Engineer: How does a small helical protein grip a surface of greasy tryptophans and leucines bordered by charges? The target is thiamine kinase from Enterobacteriaceae.

Target: MLGDGDIALELAAVWVEDERQRRQLANAYAARARIDARLLWRQIRLWQPWVIMLKAGWFEYRWRQTGEQQFIRLADETWRQLR

Starting binder: MEEELAELFRNIAAAIFSDEERRAKARRRMQRVMRELKRLSESASSSKKKKLARILRKMEDILESSSDGSSENAEEIFEELFRLFAKLINIIFD

Analyst: It must bury those side chains without stranding polar groups. Every structure and outcome here is computed rather than measured.

Engineer: Binder Ile12 touches target Leu54, Gly57 and Trp58, and binder Phe85 touches target Leu46, Trp47 and Trp50. Is Ile12Pro+Phe85His a worse binder than the start?

Analyst: Yes, it is predicted to bind worse. His85 keeps those contacts and adds hydrogen bonds, but Pro12 loses steady contact and may distort the first helix.

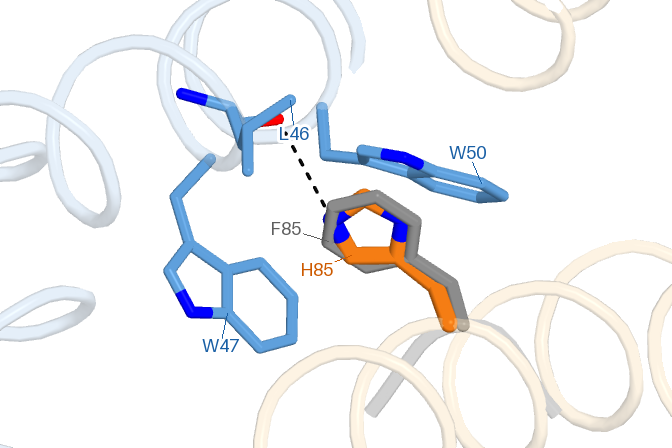
Phe85His beside target Leu46, Trp47 and Trp50, with the old side chain gray, the new orange and the target blue. Throughout, dashed lines are the polar contacts of just the one model drawn; a bond that most other predictions lack is treated as absent in the text.

Engineer: Binder Phe93 rests against target Leu39, Arg42, Gln43 and Leu46. Does Phe85Leu+Phe93Met hold on more tightly?

Analyst: Seemingly not; its predicted grip loosens greatly, with no reliable placement. Both replacements are greasy, so the flat rings may matter.

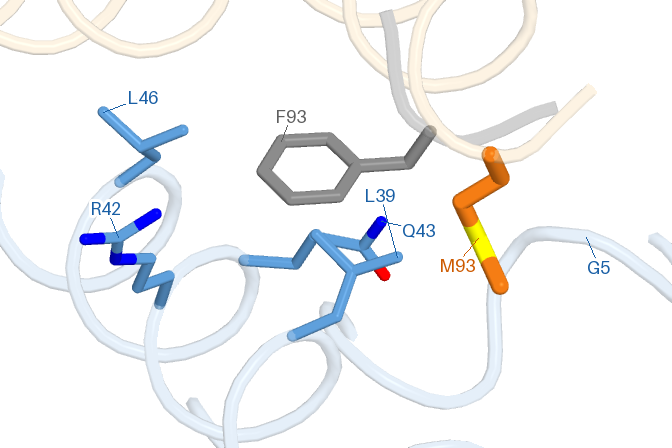
Phe93Met with target Leu39, Arg42, Gln43 and Leu46.

Engineer: Binder Ala26 grazes target Met53, and binder Arg29 meets target Pro49 and Leu82. Would Ala26Phe+Arg29Tyr be a gain or a loss?

Analyst: Neither, in the model. Phe26 reaches target Trp50 and Met53, and Tyr29 keeps the arginine's partners. Extra contact need not help, and the starting design stays.

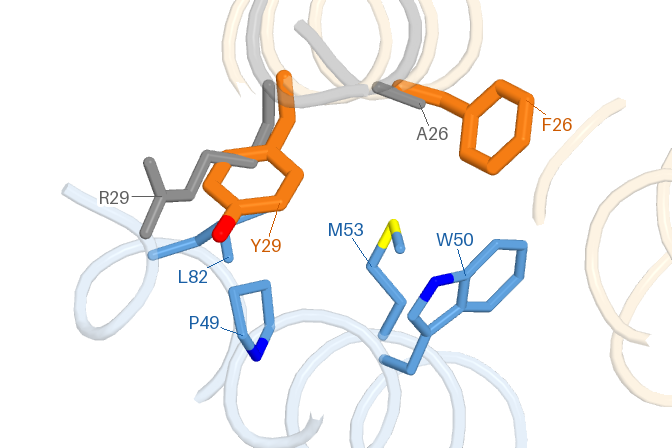
Ala26Phe+Arg29Tyr with target Pro49, Trp50, Met53 and Leu82.

Engineer: Binder Ala15 touches target Glu60, Glu36 pairs with target Arg42, and Ala86 and Ile89 both meet target Trp47. Would Ala15Glu+Glu36Lys+Ala86Glu+Ile89Leu strengthen the grip?

Analyst: No, predicted binding weakens sharply, and the pose is uncertain. Glu15 and Lys36 could each face a like charge, while Glu86 would put an acid against an aromatic ring.

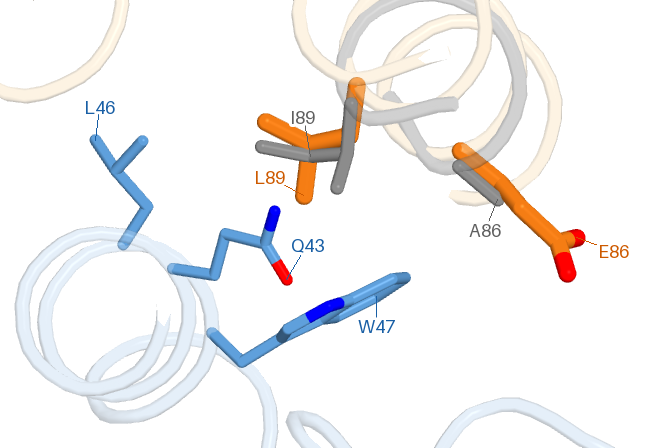
Ala86Glu+Ile89Leu with target Gln43, Leu46 and Trp47.

Engineer: Binder Phe82 lies against target Trp47 and Trp50. Is Phe82Tyr+Phe93Val, which also changes the ring by target Leu39, a worse binder?

Analyst: Yes, far worse in the prediction, with no dependable pose. Valine may be too short to replace that ring, though neither mutation is isolated.

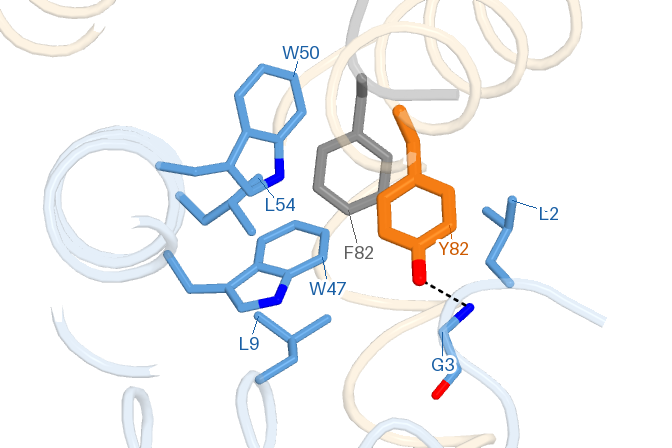
Phe82Tyr with target Trp47, Trp50 and Leu54.

Engineer: Binder Leu8 touches target Trp58 and Tyr61, and Glu36 touches target Leu46 as well as Arg42. Does Leu8Phe+Ala26Val+Glu36Trp+Phe82Tyr hold more tightly?

Analyst: Seemingly not; the modelled grip is much looser. Val26 reaches target Met53 and Trp79, and Tyr82 keeps both tryptophans. Phe8 loses target Tyr61 and Trp36 gives up the salt bridge, so those bulky rings may fit poorly.

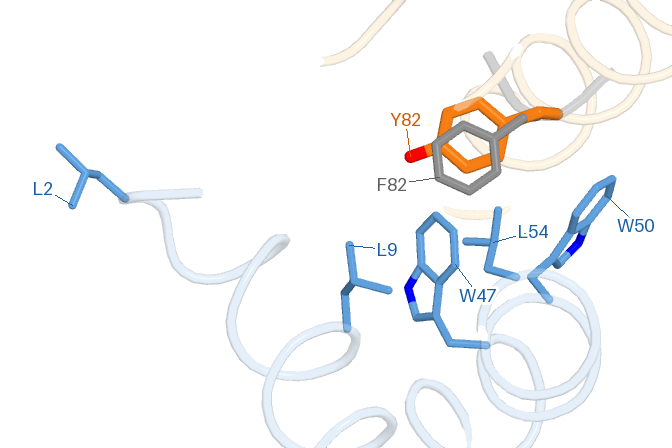
Phe82Tyr near target Leu2, Leu9, Trp47 and Trp50.

Engineer: Would Ala26Val+Phe82Tyr alone, at the positions facing target Met53 and Trp47, be a gain or a loss?

Analyst: A predicted gain, making this the best design so far. Val26 meets target Met53 and Leu82, plausibly filling space alanine leaves, while Tyr82 preserves the aromatic packing. Either could be responsible. The previous loss therefore traces to adding Leu8Phe, Glu36Trp or both.

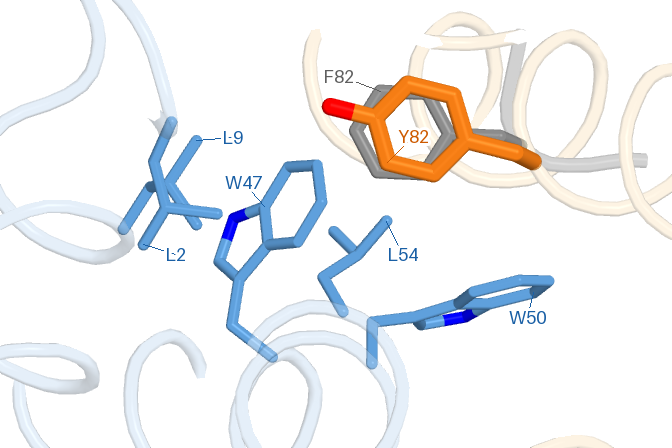
Phe82Tyr with target Trp47, Trp50 and Leu54.

Engineer: I carry both forward. Binder Leu40 touches target Arg42, and Ile89 spans target Gln43, Leu46 and Trp47. Would Leu40Val+Ile89Val strengthen the grip?

Analyst: No, the computed grip is far weaker. Val40 keeps its partner, but Val89 retains only target Gln43, suggesting it is too short for the hydrophobic patch.

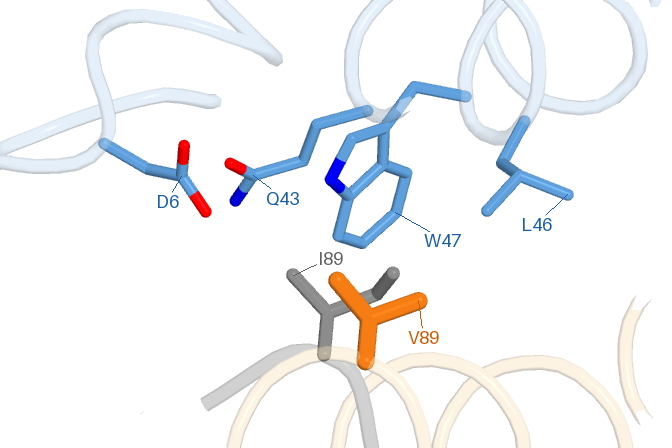
Ile89Val with target Gln43, Leu46 and Trp47.

Engineer: Binder Leu8 now touches target Leu54 and Trp58, and Arg32 hydrogen-bonds to the backbone of target Arg83. With the tryptophan-facing positions changed too, is Leu8Asn+Arg32Glu+Phe85Val+Ile89Tyr worse?

Analyst: Yes, much worse by prediction. Tyr89 adds target Asp6 and Glu32 loses contact. Asn8 leaves target Leu54, while Val85 and Phe93 both leave target Leu46. Lost hydrophobic cover is a likely cost.

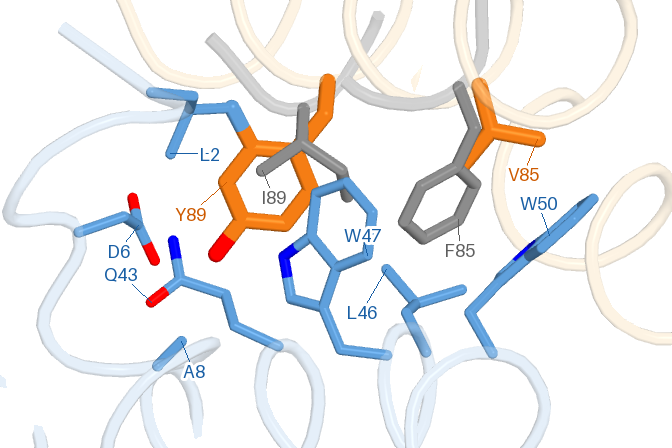
Phe85Val+Ile89Tyr with target Asp6, Leu46, Trp47 and Trp50.

Engineer: Binder Asn11 hydrogen-bonds to target Arg64, Ala15 now touches target Trp79, and Tyr82 and Phe85 share target Trp47 and Trp50. Does Asn11Arg+Ala15Val+Tyr82Trp+Phe85Arg hold more tightly?

Analyst: Seemingly not; predicted binding drops steeply, leaving no trustworthy pose. Arg11 might repel target Arg64, and Arg85 might bury a charge.

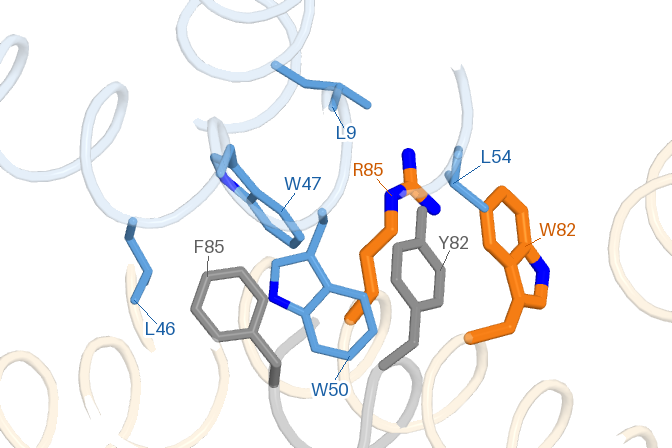
Tyr82Trp+Phe85Arg with target Leu46, Trp47 and Trp50.

Engineer: Binder Arg22 pairs with target Asp76, and Val33 brushes target Leu46 and Pro49. Would Leu8Phe+Arg22Lys+Val33Ile+Phe85His be a gain or a loss?

Analyst: A large predicted loss. Phe8 keeps leucine's partners, Lys22 pairs with target Glu60, Ile33 meets target Pro49, and His85 bonds to the backbone of target Leu46. These contacts don't explain the drop.

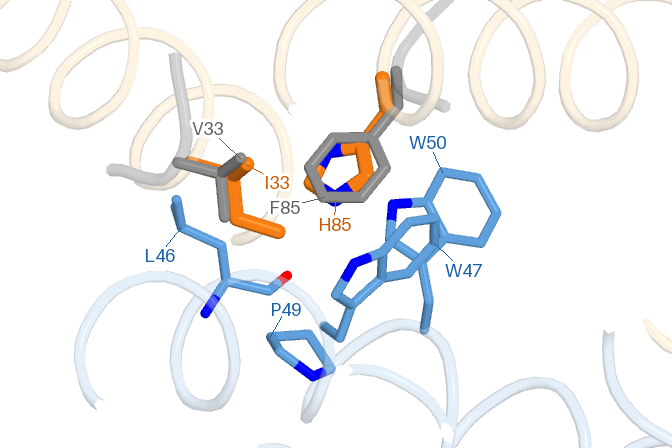
Val33Ile+Phe85His with target Leu46, Trp47, Pro49 and Trp50.

Engineer: Binder Asn11 also touches target Gly57, Glu60 and Tyr61, Arg29 sits near target Arg45, and Leu81 meets target Trp50. Would Asn11Phe+Arg29Leu+Leu81Glu+Phe85Tyr strengthen the grip?

Analyst: No, it weakens in the model. Leu29 removes a like-charge pairing and Tyr85 bonds to the target backbone. But Phe11 loses asparagine's hydrogen bond and Glu81 sets a charge against target Trp50, which may outweigh that.

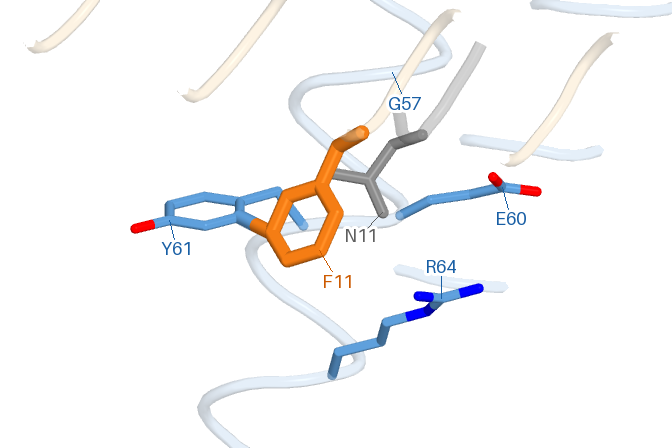
Asn11Phe with target Gly57, Glu60, Tyr61 and Arg64.

Engineer: Binder Met1 hardly touches the target, while Ile12 now meets target Met53, Leu54 and Trp79. Is Met1Ser+Ile12Leu+Phe85Leu+Ile89Lys worse?

Analyst: Yes, it is expected to bind far worse. Lys89 gains a salt bridge to target Asp6, but both it and Leu85 abandon target Leu46, and Leu12 loses target Trp79. The ion pair apparently cannot repay the lost packing.

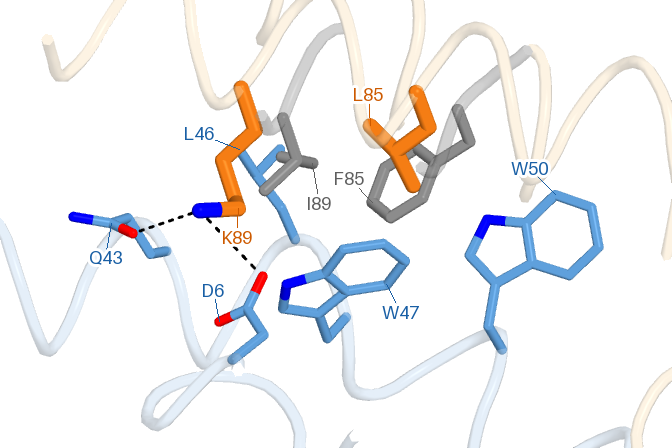
Phe85Leu+Ile89Lys with target Asp6, Gln43, Leu46 and Trp47.

Engineer: Binder Glu7 touches target Tyr61, and Ile16 touches target Trp79. Does Glu7Lys+Leu8Tyr+Ile16Phe+Arg32Lys hold more tightly?

Analyst: Seemingly not; its modelled grip loosens. Tyr8 adds target Leu2, but Lys7 only skims the target, and Phe16 and Lys32 lose steady contact. Losing isoleucine's fit against target Trp79 may contribute.

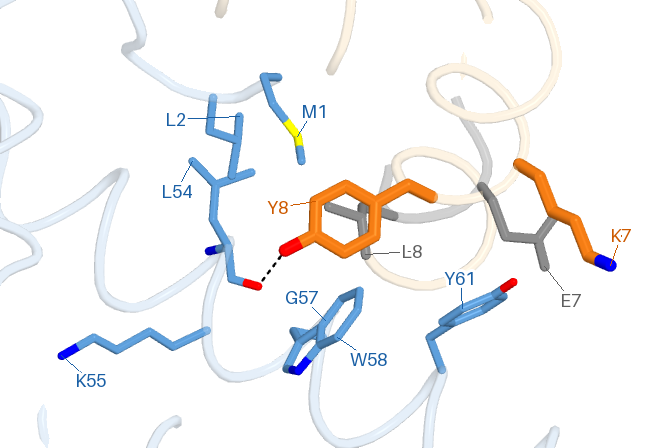
Glu7Lys+Leu8Tyr with target Leu2, Leu54, Trp58 and Tyr61.

Engineer: Would Asn11Leu+Ala15Leu, at the positions facing target Arg64 and Trp79, be a gain or a loss?

Analyst: A large predicted loss, with no convincing pose. Leu11 cannot make asparagine's side-chain hydrogen bond, and Leu15 may crowd a spot where the helices lie close.

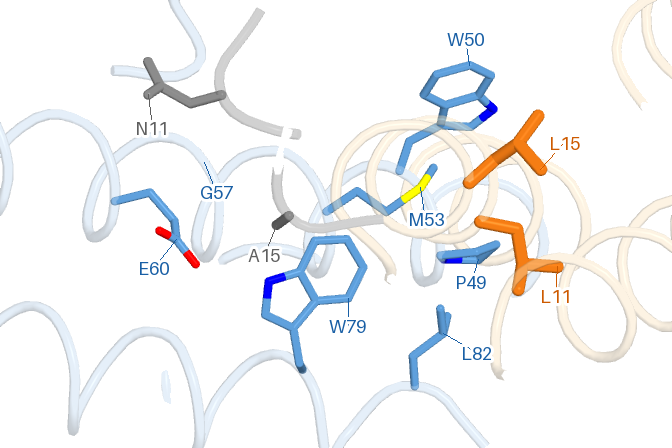
Asn11Leu+Ala15Leu, overlaid on the earlier design's pose, near target Met53, Glu60 and Trp79.

Engineer: Binder Glu4 has no steady partner, while Arg22, Arg32 and Phe85 meet target Asp76, Arg83 and Leu46, respectively. Would Glu4Arg+Arg22Lys+Arg32Glu+Phe85His strengthen the grip?

Analyst: Yes, predicted binding strengthens, and these mutations stay. Lys22 pairs with target Glu60, while Arg4 and Glu32 make no steady contact. His85 keeps the ring packing and bonds to the backbone of target Leu46. That may help, but His85 and Lys22 also appear in a much poorer candidate, so the credit belongs to the combination.

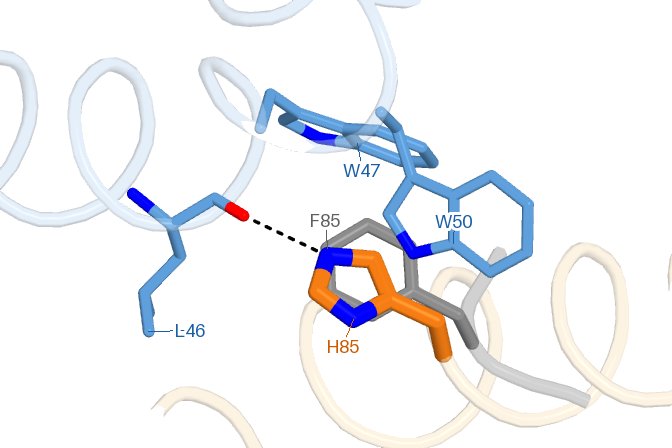
Phe85His with target Leu46, Trp47 and Trp50.

Engineer: Which design is best overall?

Analyst: This one, Glu4Arg+Arg22Lys+Ala26Val+Arg32Glu+Phe82Tyr+Phe85His, predicted to bind far better than the start, with a confidently modelled interface.

Final binder: MEERLAELFRNIAAAIFSDEEKRAKVRRRMQEVMRELKRLSESASSSKKKKLARILRKMEDILESSSDGSSENAEEIFEELYRLHAKLINIIFD

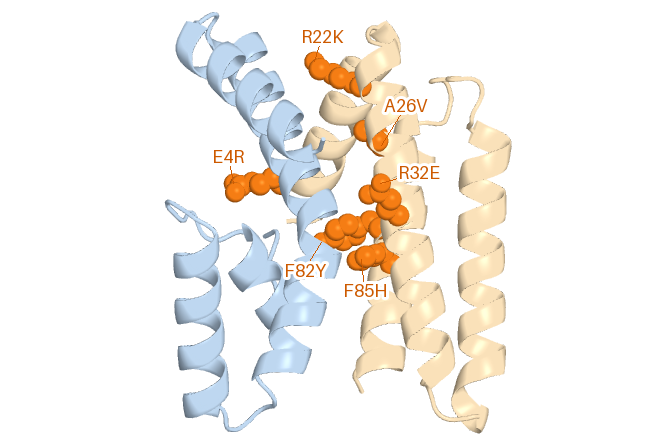
The final complex, target pale blue and binder pale orange, with side chains that differ from the start as orange spheres.

Engineer: What does this target want from a binder?

Analyst: The predictions favor covering target Leu46, Trp47 and Trp50 with rings at binder positions 82, 85 and 93 and isoleucine at 89. The best design uses tyrosine, histidine and phenylalanine for those rings. Binder Leu8, Ile12, Ile16 and Val26 supply aliphatic packing across target Met53, Leu54, Trp58 and Trp79. At the polar edge, the predictions favor Asn11 by target Arg64, a small residue at 15, and a positive charge at 22 near target Glu60.

They disfavor proline in the first helix, bulky rings at binder position 8, non-aromatic residues at 85 or 93, and charges that replace hydrophobic packing. These mutations come in groups, so each single-position preference remains an inference.